The starting design is a 90-residue minibinder set against a bacterial isochorismatase-like domain-containing protein.

Target: MTSPVKRLRAETSALVVIDVQDRLLAKIPTAAALVANAGFLMDVAALLDVPVRATEQYPKGLGPTTPKLARRLPADLPAKTAFSCCGAGTFLEELEMLRRPSVVLVGMETHVCVAQTALDLLAAGLHVYLAVDALAARGRLDHDTAIRRLEQAGAVPTTVEAVAFEWTGDASHPKFKAVSGLVIARSAAAAT

Starting design: QLFDYDNWTPEEEKDFKKFRKVGREVREEIEKRGIKNFEKAFKILKKLLKENNLKNFVKSEKFFVAFKMMDFVQKWVKPEDVKKYYKELL

The binder's opening loop and the early part of helix 1 gather around the target's R71. Further along that helix, R20, R24 and R27 reach the target's loops, while binder residues 69 to 72 lie beside the target's L73 and D76. All structures and binding effects here are computed estimates, untested by experiment.

Each step makes one or two swaps in the reference, the best design so far.

## Step 1: L2 and M69

Is the variant with L2→K and M69→K a weaker or stronger partner for the target? Stronger, the prediction says, and it becomes the reference.

In the opening loop, K2 grazes the target's L182, where leucine had no lasting contact. On helix 4, position 69 shifts from the target's L73 to P74. The binder's D6 also gains a salt bridge to the target's R72. Neither swap can be credited alone.

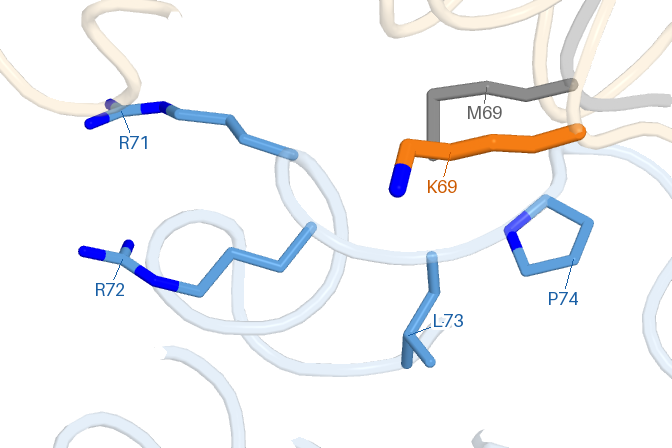
M69→K beside target residues R71 to P74, with the old side chain gray, the new one orange and the target blue. These views use one predicted model apiece and draw its polar contacts as dashes; the text counts only contacts that most of the models share.

## Step 2: R20

What consequence does R20→W have for binding? Predicted binding becomes stronger, and the swap is kept.

On helix 1, arginine hydrogen-bonds to the target's T65 backbone and rests against A70 and A75. Tryptophan hydrogen-bonds to the target's E56 and spreads across P64, T65, A70, L73, P74, A75 and L77. Its broad ring probably suits this largely nonpolar patch. Elsewhere, the binder's K75 gains a salt bridge to the target's E94, while its K69 leaves the target's P74.

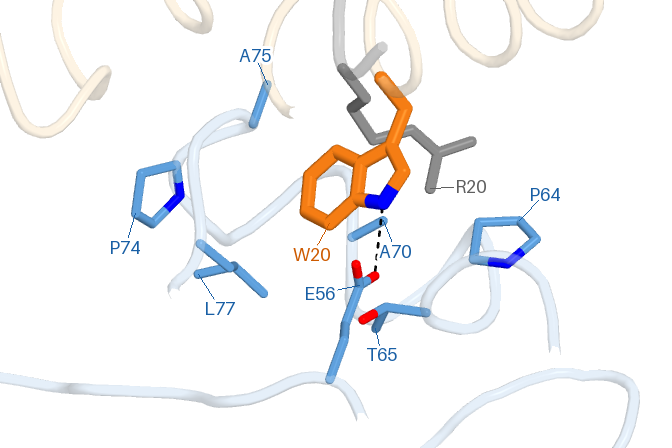
R20→W among target residues including E56, P64, A70 and L77.

## Step 3: F19 and G23

Would you expect F19→Y with G23→N to loosen the binder's hold? Yes, the modeled hold loosens sharply, so the reference stands.

Both sit on helix 1, where F19 leans on the target's A75 and G23 skims A75 and D76. The variant cannot be placed reliably. Crowding at position 23 is plausible, but the added hydroxyl at 19 could also matter.

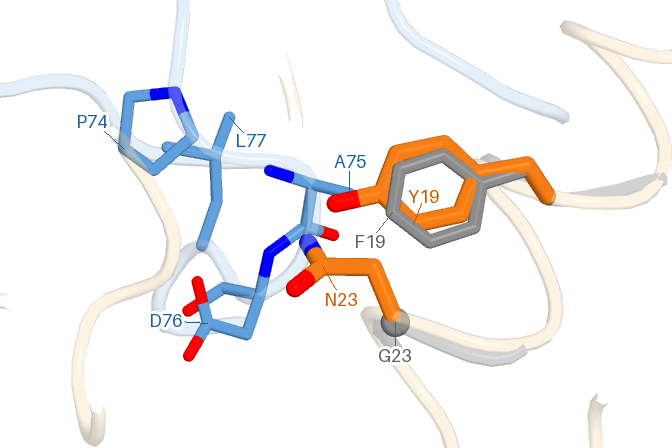
F19→Y and G23→N, overlaid on the reference pose near target residues P74 to L77.

## Step 4: Y5

Does Y5→W make a weaker or stronger partner? Weaker, by prediction, and tyrosine stays.

Either residue at this loop position hydrogen-bonds through its backbone to the target's R71 and lies against R71 and R72. The contacts do not explain the difference.

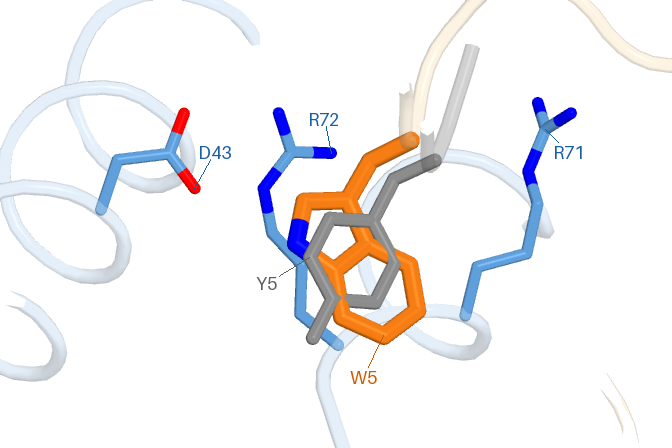
Y5→W with the target's D43, R71 and R72.

## Step 5: R24 and R27

What do R24→F and R27→W together do to binding? Computed binding becomes much weaker, and both are dropped.

These helix 1 arginines form salt bridges, R24 to the target's E56 and R27 to its E94. Aromatic rings cannot supply that charge, which may be why no dependable binding position emerges. Each swap's share is unknown.

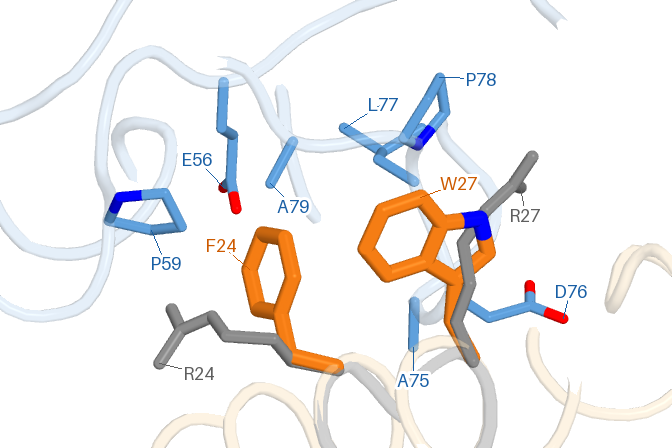
R24→F and R27→W, overlaid on the reference pose near the target's E56, P59 and A75 to A79.

## Step 6: G23

Would you expect G23→R to loosen the hold? Yes, it is predicted to loosen greatly, and glycine remains.

Glycine lightly touches the target's A75 and D76, whereas the arginine variant has no trustworthy placement. Helix 1 may pass too close to that loop to admit a long side chain.

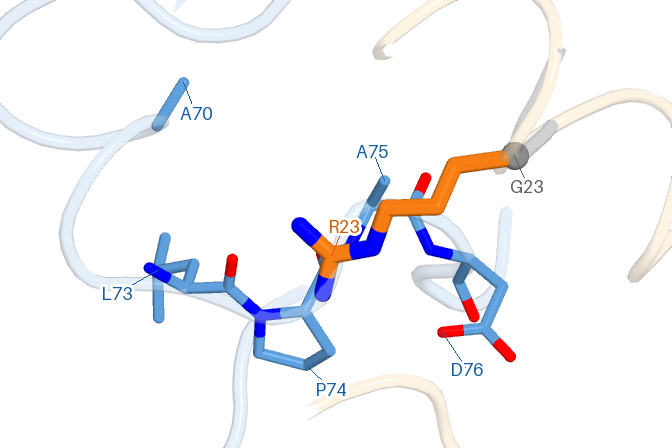
G23→R, overlaid on the reference pose near the target's A70 and L73 to D76.

## Step 7: F16 and F72

Is the variant with F16→E and F72→K a weaker or stronger partner? Far weaker in the model, so it is set aside.

In the reference, F16 on helix 1 covers the target's A70 and R71, and the backbone of F72 on helix 5 hydrogen-bonds to the target's D76. How the variant would sit is uncertain. Trading two rings for charges could disturb the interface or the binder's own fold.

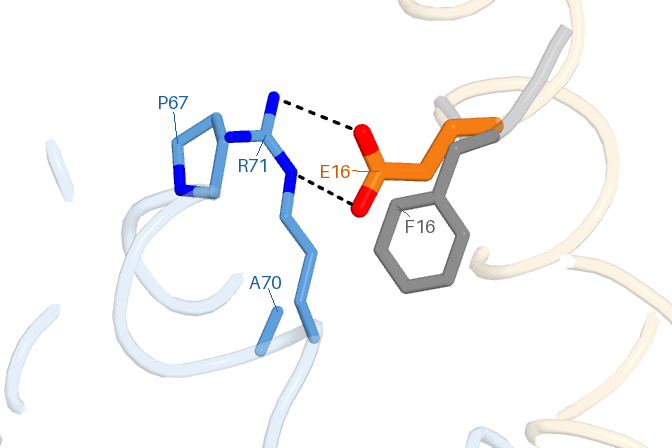
F16→E beside the target's P67, A70 and R71.

## Step 8: A66

What consequence does A66→Q have for binding? Modeled binding becomes stronger, giving a new reference.

Alanine on helix 4 makes no consistent contact. Glutamine hydrogen-bonds to the target's backbone at R71 and L73, and the binder's K69 again meets the target's P74. The longer, polar side chain seems to reach backbone groups that a methyl cannot use.

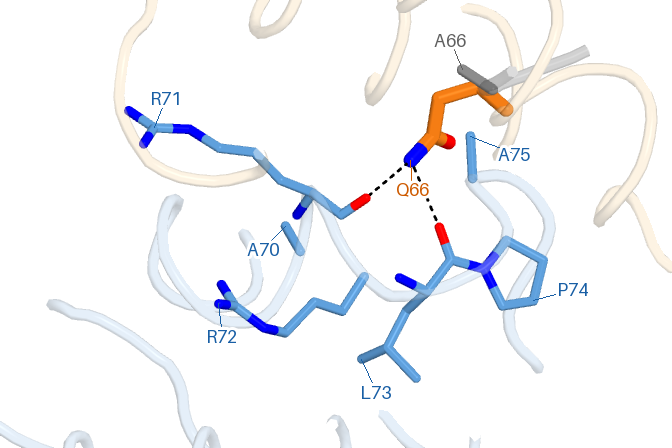
A66→Q alongside target residues A70 to A75.

## Step 9: M70

Would you expect M70→K to loosen the hold? Yes, the computed hold is far looser, and methionine stays.

From the loop between helices 4 and 5, methionine presses against the target's D76; lysine only brushes A75 and D76. The binder's K69 gains a hydrogen bond to the target's R72 backbone, but W20 loses its packing against the target's E56, P64 and T65. Methionine may therefore help seat the wider interface.

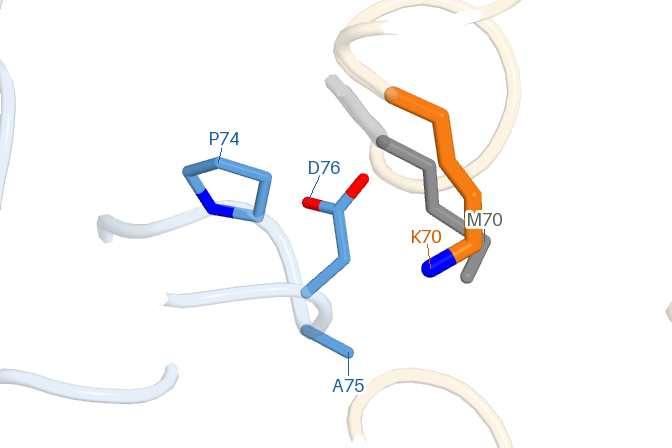
M70→K near the target's P74, A75 and D76.

## Step 10: K69

Is the K69→P variant a weaker or stronger partner? Weaker, as modeled, so lysine is retained.

Lysine lies against the target's R72 and P74. Proline scarcely reaches P74, and the binder's Q66 loses its bond to the target's L73 backbone. Lacking a backbone NH, proline may distort the end of helix 4.

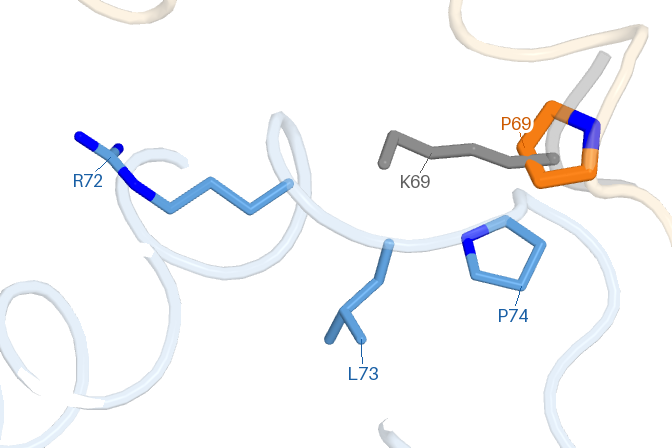
K69→P beside the target's R72, L73 and P74.

## Step 11: K75

What does K75→I do to binding? Predicted binding becomes much weaker, and the reference is unchanged.

This helix 5 lysine pairs with the target's E94, and with isoleucine the binder finds no convincing position. The positive charge probably matters both for that salt bridge and for offsetting the binder's D71, which sits near the same glutamate.

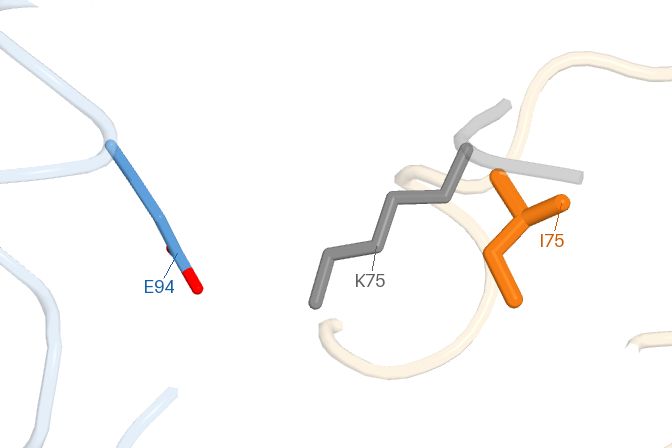
K75→I, overlaid on the reference pose near the target's E94.

## Step 12: R27

Would you expect R27→E to loosen the hold? Yes, severely in the prediction, so arginine stays.

From helix 1, R27 hydrogen-bonds to the target's D76 backbone, lies along D76 to P78 and pairs with E94. The glutamate variant yields no reliable arrangement. Repulsion from the target's acidic D76 and E94 is a likely cause.

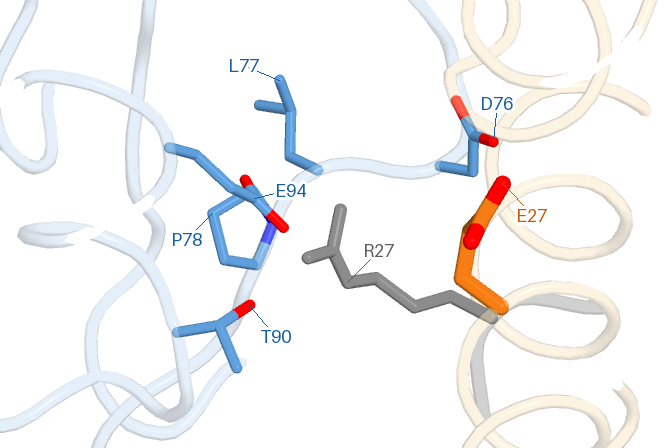
R27→E, overlaid on the reference pose near the target's D76 to P78, T90 and E94.

## Step 13: V82

Does V82→A make a weaker or stronger partner? Apparently neither: predicted binding is about the same, and the reference keeps valine.

Neither residue on helix 6 has a lasting target contact. Elsewhere, the binder's Q1 and F3 gain packing against the target's D43, A46 and L47, while its D6 and Q66 lose their links to the target's R72 and L73, respectively. These shifts may cancel out.

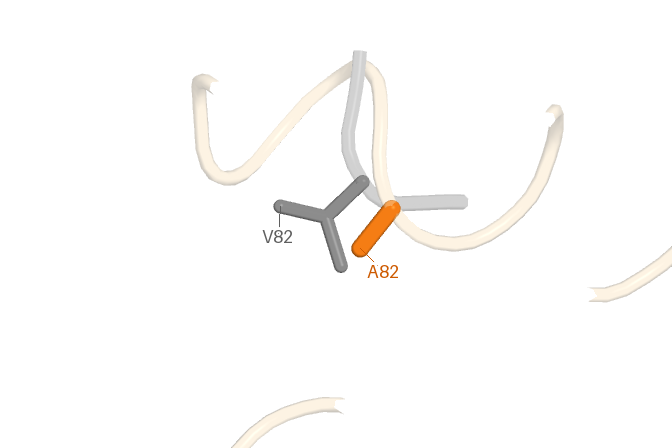
V82→A, with no target residue near enough to draw.

## Step 14: G23

What consequence does G23→A have for binding? Computed binding becomes far weaker, and the swap is discarded.

Alanine makes fuller contact with the target's A75 and D76 than glycine does, and the binder's Q66 gains a bond to the A75 backbone. However, F16 comes off the target's R71, and W20 loses its hydrogen bond and packing with the target's E56. Even a methyl seems to displace helix 1, consistent with the asparagine and arginine variants.

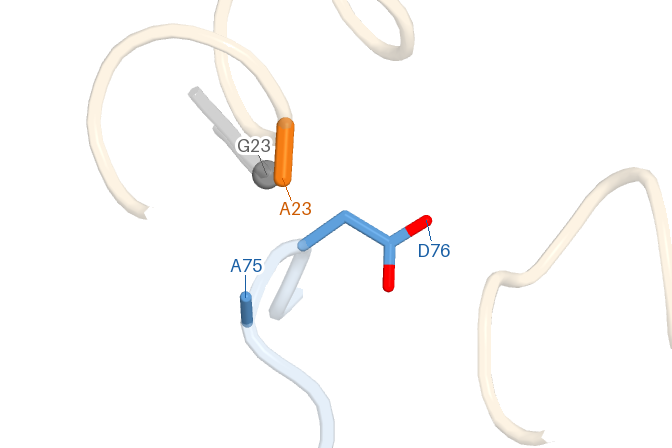
G23→A beside the target's A75 and D76.

## Step 15: W20

Would you expect W20→H to loosen the hold? Yes, the modeled hold loosens greatly, and tryptophan remains.

Histidine keeps the hydrogen bond to the target's E56 but packs only against P64, and the binder's F72 loses its backbone bond to the target's D76. This suggests that tryptophan's value lies mainly in the surface it covers.

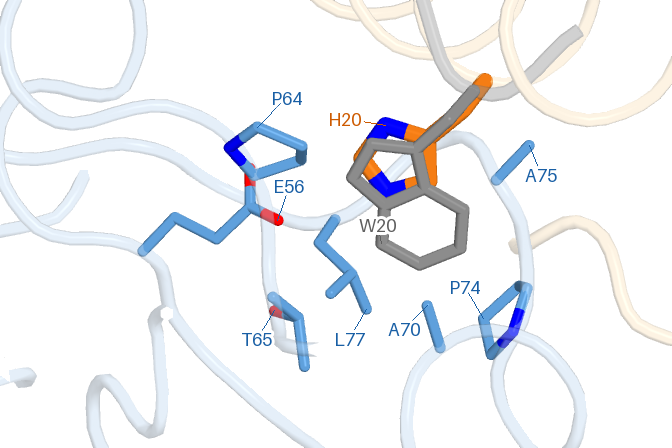
W20→H among target residues including E56, P64, A70 and L77.

## The resulting design

The best design is the reference from step 8, carrying L2→K, R20→W, A66→Q and M69→K. It is predicted to bind far better than the start, with a confidently modeled interface.

Final design: QKFDYDNWTPEEEKDFKKFWKVGREVREEIEKRGIKNFEKAFKILKKLLKENNLKNFVKSEKFFVQFKKMDFVQKWVKPEDVKKYYKELL

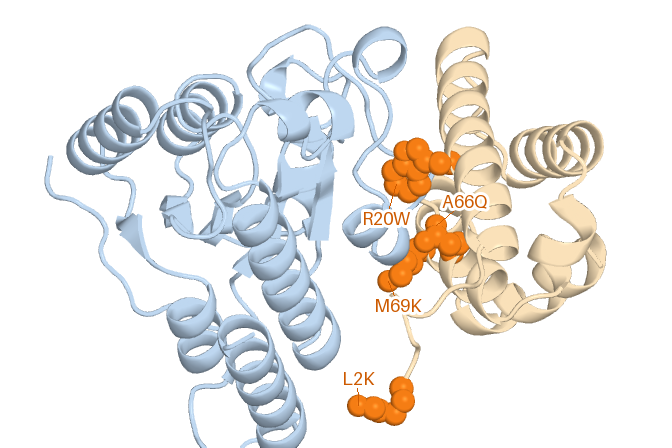
The whole final complex, with the target pale blue, the binder pale orange and side chains that differ from the start as orange spheres.

The predictions favor a binder that fits closely along the target's A70 to P78. On helix 1, that means a broad tryptophan ring at 20 and glycine at 23. Positive side chains at binder positions 27 and 75 suit the target's E94, glutamine at 66 reaches the target's backbone, and methionine at 70 rests on its D76. Tyrosine is preferred to tryptophan at 5. The binder's F16, F19, R24 and F72 are worth keeping, although each was changed only in a pair.

The predictions disfavor added bulk at binder position 23, a smaller ring at 20, an acid at 27, proline at 69, lysine at 70 and loss of the charge at 75.